# Reading an interface: a minibinder against PaaD

We start with an 89-residue helical minibinder modelled against the phenylacetic acid degradation protein PaaD from Actinomycetes. Every structure and outcome here comes from computation, with nothing measured at the bench.

Target sequence: MGGGVPGGQARRRGRLRRTGHGPELARSPGVSGVDAASRTLGITVESVGPGRARLRMRVTADMVNGHGLAHGGYVFLLADAAFDRACNCGGPLTLAQSAQVTFVRPVMPGDELVAEATERVRYGRHGVYDVTVSRPSGQIVAEFRGQSITLPRTSCTS

Starting design: SEEEEADEEVDELIEEAKKIFKKAKKKARKKAKTKEQNELIDDFAEMFENFVSNFEKRVEGMDAEELKKAMKEFRLNFKHFMKAFKNFV

The predicted pose of the binder on its target:
Amino acid sequence: MGGGVPGGQARRRGRLRRTGHGPELARSPGVSGVDAASRTLGITVESVGPGRARLRMRVTADMVNGHGLAHGGYVFLLADAAFDRACNCGGPLTLAQSAQVTFVRPVMPGDELVAEATERVRYGRHGVYDVTVSRPSGQIVAEFRGQSITLPRTSCTS
Amino acid sequence: SEEEEADEEVDELIEEAKKIFKKAKKKARKKAKTKEQNELIDDFAEMFENFVSNFEKRVEGMDAEELKKAMKEFRLNFKHFMKAFKNFV
Repeated sequence: MGGGVPGGQARRRGRLRRTGHGPELARSPGVSGVDAASRTLGITVESVGPGRARLRMRVTADMVNGHGLAHGGYVFLLADAAFDRACNCGGPLTLAQSAQVTFVRPVMPGDELVAEATERVRYGRHGVYDVTVSRPSGQIVAEFRGQSITLPRTSCTS
Repeated sequence: SEEEEADEEVDELIEEAKKIFKKAKKKARKKAKTKEQNELIDDFAEMFENFVSNFEKRVEGMDAEELKKAMKEFRLNFKHFMKAFKNFV
């Protein structure tokens, strides 16, 4: 579950929308400000907004199991990273409380994977998010559901 | 030039992988006795198409040094693909 605690606090999302082609920045190649574990795996952010995130990862040979396919844990971690970004965009610190994944198709090294997270519901301090992991063709490789919990605010007023 | 030589090597690598998989696929289809076995072969064929397509897109615009590194990764990834194919088909 390592990806549940975001490193920088982005609580001051001031206003507003970032019009200046935010998606353009998210489409830039390379590391884009996800946590250190995500950077190590080459996970990049294509876009992020309140309750949503789209991340990308190329599967490498270092991620294979003994059968020549990607270990499901890497697919899980990509989905978890998307979940984390979706639930932490513009709000108070929010952590993963639980998550479930179904692996629908095998994944091999050389695959490009896209994880798209969407908030399903928020209630009290809780949230439910779905993440679909797919190939760019649209072929789904995994479905993930995460449950989040938002921590109480601390007295860190400006 | 180094870039032209590397580009030719990329093309040769892709062609070699296609030939190897084509032979393995043909052999597997001869052995296949059920609809489910043939559907599994189809699934691997689709994965191979994606594998090659992703590589072709990834290498666009790379210089010779980058291409050599990408080819090394392709060979390793293809080895894993063939291992998986033999394990499941």

The binder lays its second and third helices across a site made mostly of loops. Helix 2 runs along the target's P106, M108 and G110, while helix 3 meets its A61, its P109 and the loop from V64 to L69. This design is our first lead.

## 1. E46Q and F81Y

Binder E46 hydrogen-bonds to target Q139, and binder F81 rests on target M108. If we swap in E46Q and F81Y, does the binder hold on any differently?

Result: Yes, it is predicted to lose hold. No reliable pose emerges. Losing a charge or placing a hydroxyl beside methionine could be responsible, but we cannot separate the two.

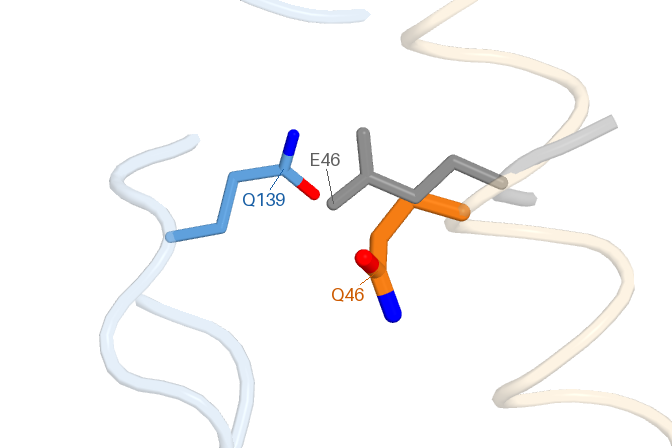
E46Q beside target Q139, with the old side chain gray, the new one orange and target residues blue. Each close-up shows one of several predicted models, with close polar atoms joined by dashes; only those that persist from model to model count as bonds in the text.

## 2. E46N and N77Y

E46N shortens and neutralizes the partner of target Q139, while N77Y enlarges a helix 3 residue touching target P109. Is this pair worth pursuing?

Result: No, it is expected to bind worse. Its placement is uncertain, so crowding by the tyrosine is only a guess.

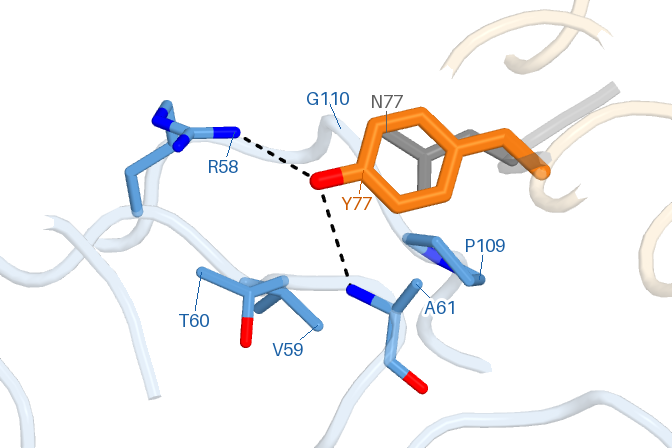
N77Y near target T60, A61 and P109.

## 3. N38L and N77L

Binder N38, on helix 2, has no lasting target contact, and N77 lies against target P109. Which way do N38L and N77L shift affinity?

Result: Upward; predicted affinity rises, and this becomes the current lead. L77 touches target T60, A61 and P109, while L38 stays out of contact. Binder M47 picks up target M108 as F51 leaves it, and binder H80 loses target G68. Leucine plausibly suits the nonpolar alanine and proline better than an amide does, though neither mutation is tested alone.

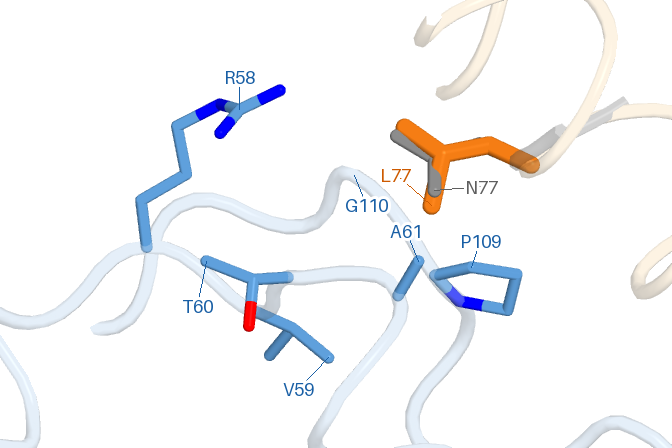
N77L near target T60, A61 and P109.

## 4. R58M

Binder R58, on helix 2, lies against the target's own R58, bringing like charges together. True or false: the R58M design binds less tightly than the current lead?

Result: True, it is predicted to bind far less tightly, and it finds no dependable pose. Removing a repulsion sounds helpful, and the contacts do not explain the loss.

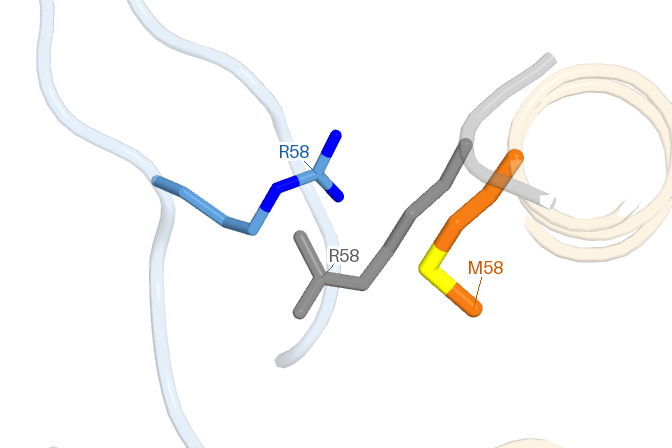
Binder R58M beside target R58.

## 5. D43E and A45G

Neither D43 nor A45, both on binder helix 2, touches the target steadily. D43E lengthens an acid, and A45G removes a methyl group. Is the change neutral for binding?

Result: No, it is computed to be beneficial, and both mutations join the current lead. E43 forms a salt bridge with target R105, and binder N50 gains a hydrogen bond to target D111. G45 makes no steady contact. The extra methylene probably brings the acid within reach of the arginine, although the glycine may also contribute.

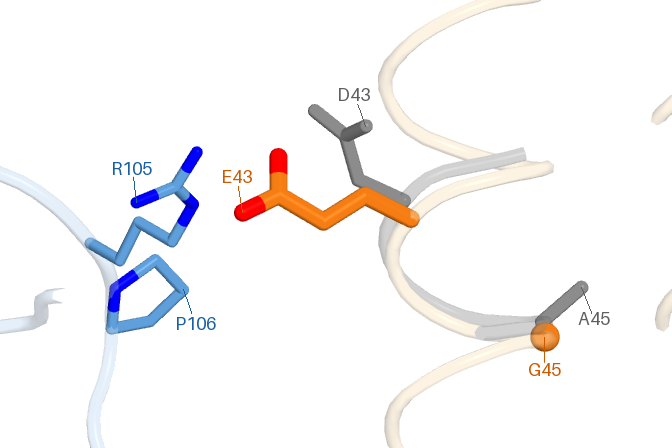
D43E and A45G with target R105 and P106.

## 6. F51N and N54L

On helix 2, F51 grazes target P109 and N54 hydrogen-bonds to the backbone of target G110. Do F51N and N54L improve on the current lead?

Result: No, they are a predicted step backward. N51 touches target G110 and hydrogen-bonds to D111, and L54 meets target D111 and E112. But the G110 hydrogen bond goes, and binder F44, N50 and H80 lose target M108, D111 and P109, respectively. The new contacts apparently fail to repay those losses.

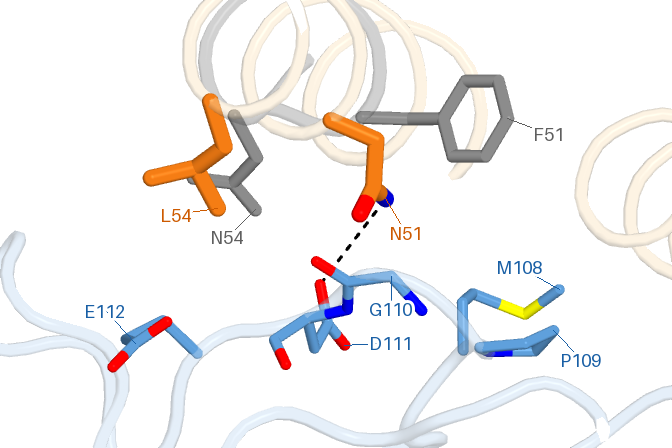
F51N and N54L along target M108 through E112.

## 7. E43I

Binder E43 pairs with target R105. If we swap in E43I, does the grip change?

Result: Yes, the modelled grip weakens greatly, leaving no trustworthy pose. Isoleucine cannot form a salt bridge, which supports the idea that this position needs both charge and reach.

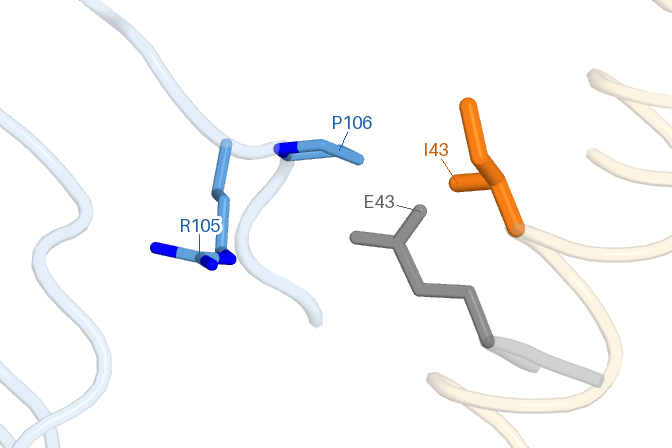
E43I near target R105 and P106.

## 8. L77H and K83L

Binder L77 covers target A61 and P109, and K83, further along helix 3, hydrogen-bonds to the backbone of target G66. Are L77H and K83L worth pursuing?

Result: No, predicted binding is far worse. The binder cannot be placed with confidence. A polar ring may fit the nonpolar patch poorly, and leucine's side chain cannot donate lysine's hydrogen bond.

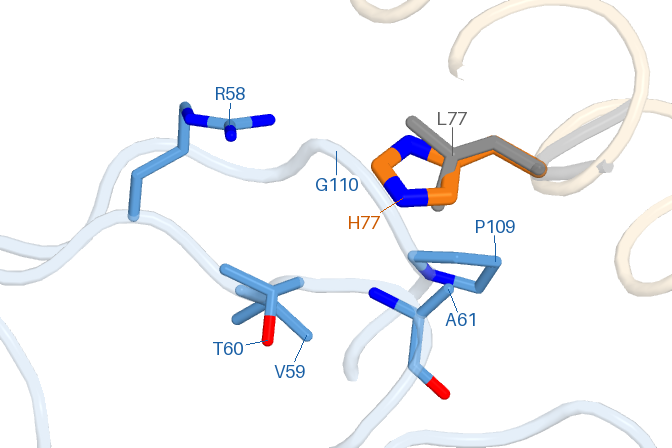
L77H laid onto the earlier design's pose, near target T60, A61 and P109.

## 9. L76Y and L77D

Binder L76 and L77 both lean on target A61, with L77 also reaching P109. In which direction do L76Y and L77D move affinity?

Result: Downward; computed affinity drops sharply. With no convincing pose, we can only suspect that burying a charge is costly, that tyrosine is too bulky, or both.

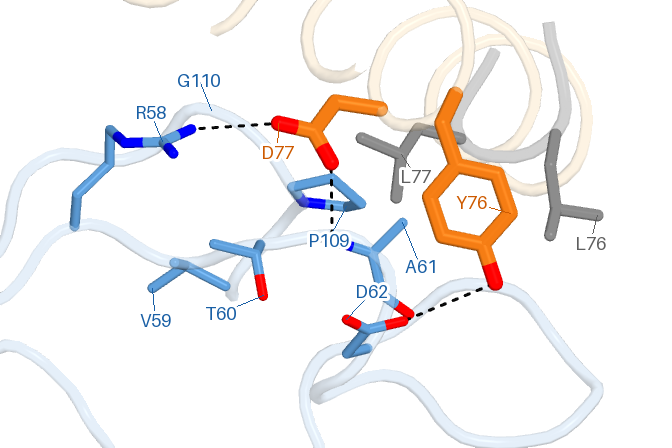
L76Y and L77D near target T60, A61, D62 and P109.

## 10. K83D and N87T

Near the end of helix 3, K83 and N87 hydrogen-bond to the target backbone at G66 and H67, respectively. True or false: K83D with N87T binds less tightly than the current lead?

Result: True, and the predicted loss is large. No clear binding mode remains. Aspartate cannot replace lysine as a donor to a backbone carbonyl, which is one plausible cause.

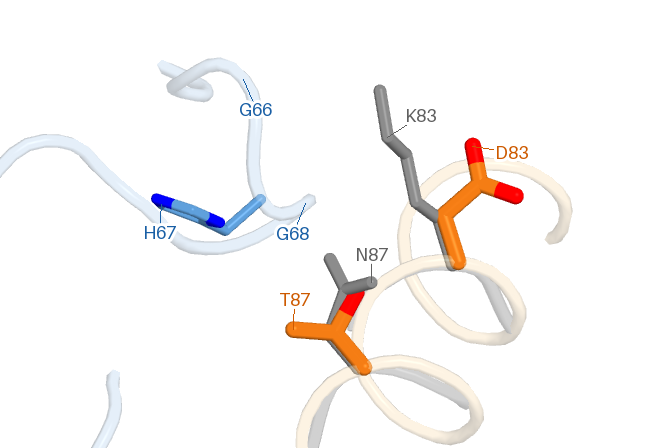
K83D and N87T laid onto the earlier design's pose, beside target G66, H67 and G68.

## 11. M47W

Binder M47, on helix 2, nestles against target P106, M108 and R135. Is M47W neutral as far as binding goes?

Result: No, it is predicted to be highly beneficial, and it becomes the current lead. W47 keeps those partners and adds a hydrogen bond to target Q139, although binder A84 loses its backbone hydrogen bond with target H67. This mutation comes alone, so it earns the credit. The indole probably fills the site more fully while offering its NH to the glutamine.

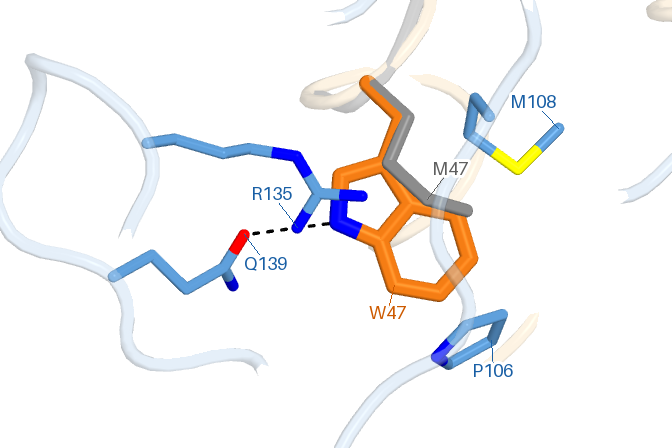
M47W, with the old binder laid onto the new pose, among target P106, M108, R135 and Q139.

## 12. E66D and N87T

Binder E66, on helix 3, has no steady partner on the target, while N87 bonds to the backbone of target H67. Are E66D and N87T an improvement?

Result: No, predicted binding is on par, and the current lead stays. D66 remains out of contact and T87 only brushes H67. Binder K83 gains contact with target H67, and binder N54 loses target E112. The N87 hydrogen bond looks dispensable, which points toward K83D as the trouble in design 10.

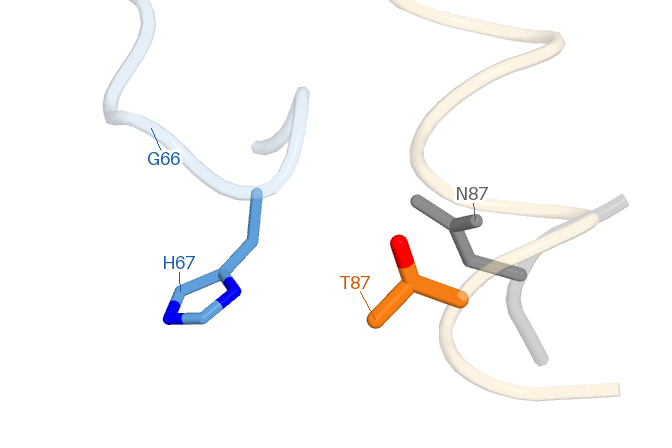
N87T beside target G66 and H67.

## 13. W47M and F51L

Binder W47 engages target P106, M108, R135 and Q139, and binder F51 sits on target P109. With W47M and F51L swapped in, does the binder hold on differently?

Result: Yes, it is expected to lose much of its hold. The pose shifts, M47 keeps only P106 and M108, and L51 skims target P109 and G110. Given design 11, losing tryptophan probably explains much of this.

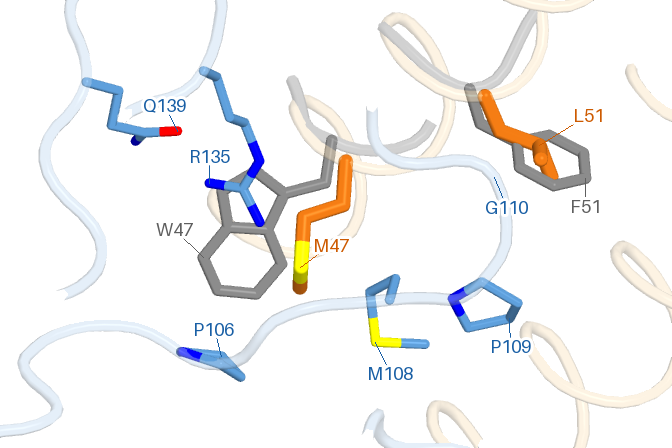
W47M and F51L with target P106, M108, P109, R135 and Q139.

## 14. L76M and L77S

Together, binder L76 and L77 cover target T60, A61 and P109. Is a design with L76M and L77S worth pursuing?

Result: No, it is computed to bind far worse, and its position is unresolved. Small, polar serine probably leaves the patch uncovered, though the more flexible methionine may share the blame.

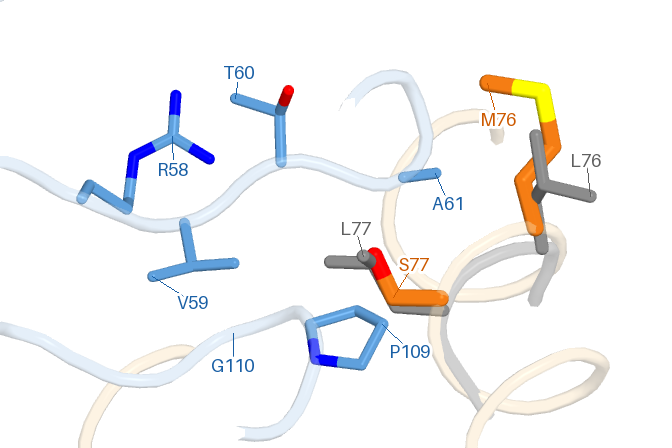
L76M and L77S near target T60, A61 and P109.

## 15. L77D and H80F

Binder L77 lies on target T60, A61 and P109, and H80, one turn along, touches target V64 and P109. Where do L77D and H80F send affinity?

Result: Downward; predicted affinity falls steeply, with no reliable pose. Both designs carrying D77 fare badly, suggesting that charge is unwelcome here. The effect of H80F alone remains unknown.

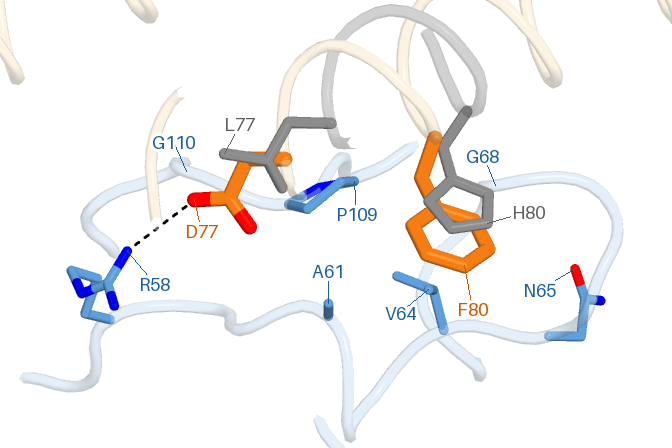
L77D and H80F near target A61, V64, G68 and P109.

## 16. D7N and E73L

Binder D7, on helix 1, makes no steady target contact, while E73, on helix 3, forms a salt bridge with target R58. True or false: D7N with E73L binds less tightly than the current lead?

Result: True, modelled binding is far weaker, and the pose is uncertain. The lost acid is the likelier cause, perhaps because it also offsets the neighboring arginines of binder and target.

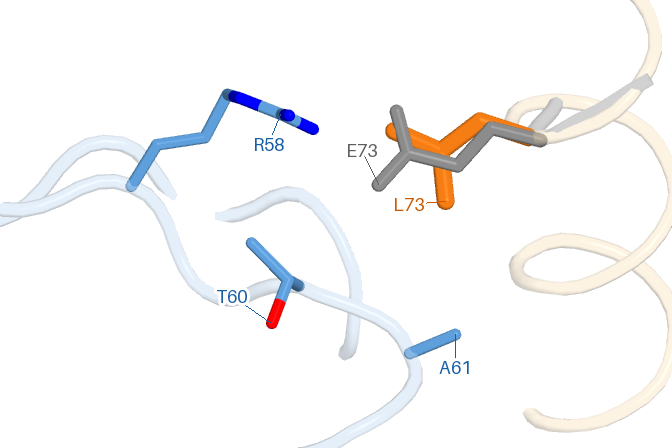
E73L laid onto the earlier design's pose, near target R58, T60 and A61.

## 17. E8A

Binder E8 sits on helix 1, away from the target. Is E8A a neutral change?

Result: Yes, it is predicted to be neutral, and the current lead stays. A8 touches nothing on the target either. Binder A84 regains its backbone hydrogen bond with target H67, without evident benefit.

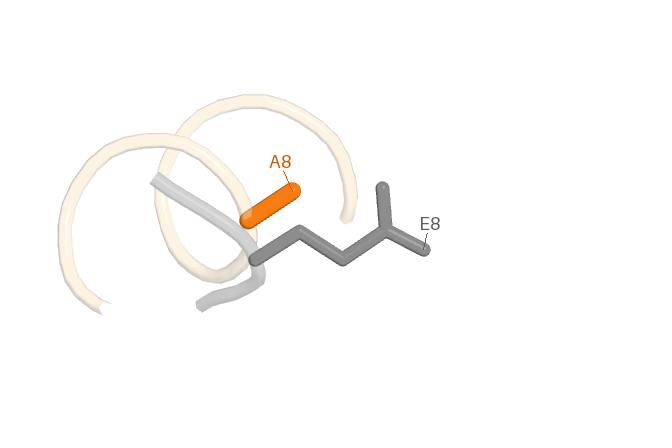
E8A, with no target residue close enough to draw.

## 18. W47F and F88A

Binder W47 rests on target P106, M108 and R135 and bonds to Q139, while F88, at the tip of helix 3, touches target L69. Do W47F and F88A improve on the current lead?

Result: No, predicted binding takes a step backward. F47 keeps the packing but lacks the hydrogen bond, and A88 loses L69, although the backbone bond between binder A84 and target H67 returns. Either loss could account for the decline.

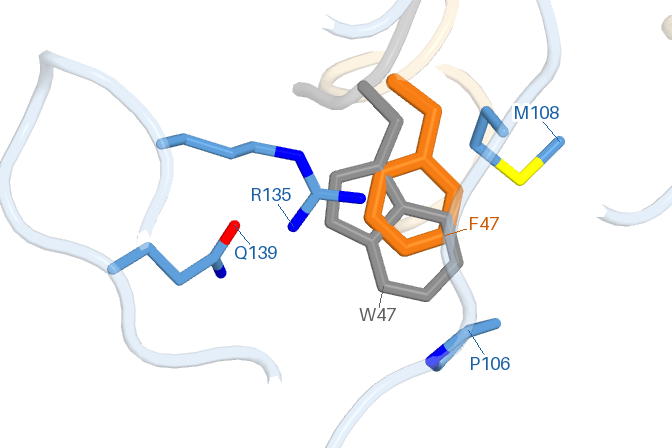
W47F among target P106, M108, R135 and Q139.

## What this target wants

The best design overall is design 11, carrying N38L, D43E, A45G, M47W and N77L. It is predicted to bind far better than the start, with a confidently modelled interface.

Final design: SEEEEADEEVDELIEEAKKIFKKAKKKARKKAKTKEQLELIDEFGEWFENFVSNFEKRVEGMDAEELKKAMKEFRLLFKHFMKAFKNFV

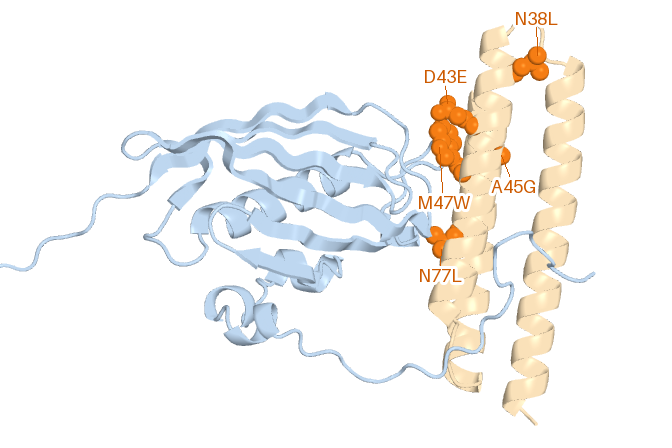
The final complex, with the target pale blue, the binder pale orange and side chains that differ from the start as orange spheres.

The predictions favor two nonpolar anchors on the binder. One is tryptophan at 47, covering target P106, M108 and R135 while bonding to Q139. The other is leucine at 77, beside L76, on the patch formed by target T60, A61 and P109, though that evidence comes entirely from paired mutations. Binder F44, F51, H80, F81 and F88 supply the surrounding packing.

Around this core, the predictions favor keeping the binder's R58, an acid at 73 facing target R58, and donors to the target backbone at 54 and 83. They also favor glutamate at 43, although its salt bridge to target R105 is not among the final model's steady contacts. Binder positions 8, 66 and 87 tolerate the mutations tried.

The predictions argue against shrinking W47, putting polar or charged side chains at 77, and trading the charged residues around the interface for hydrophobic ones, even where a charge looks repulsive.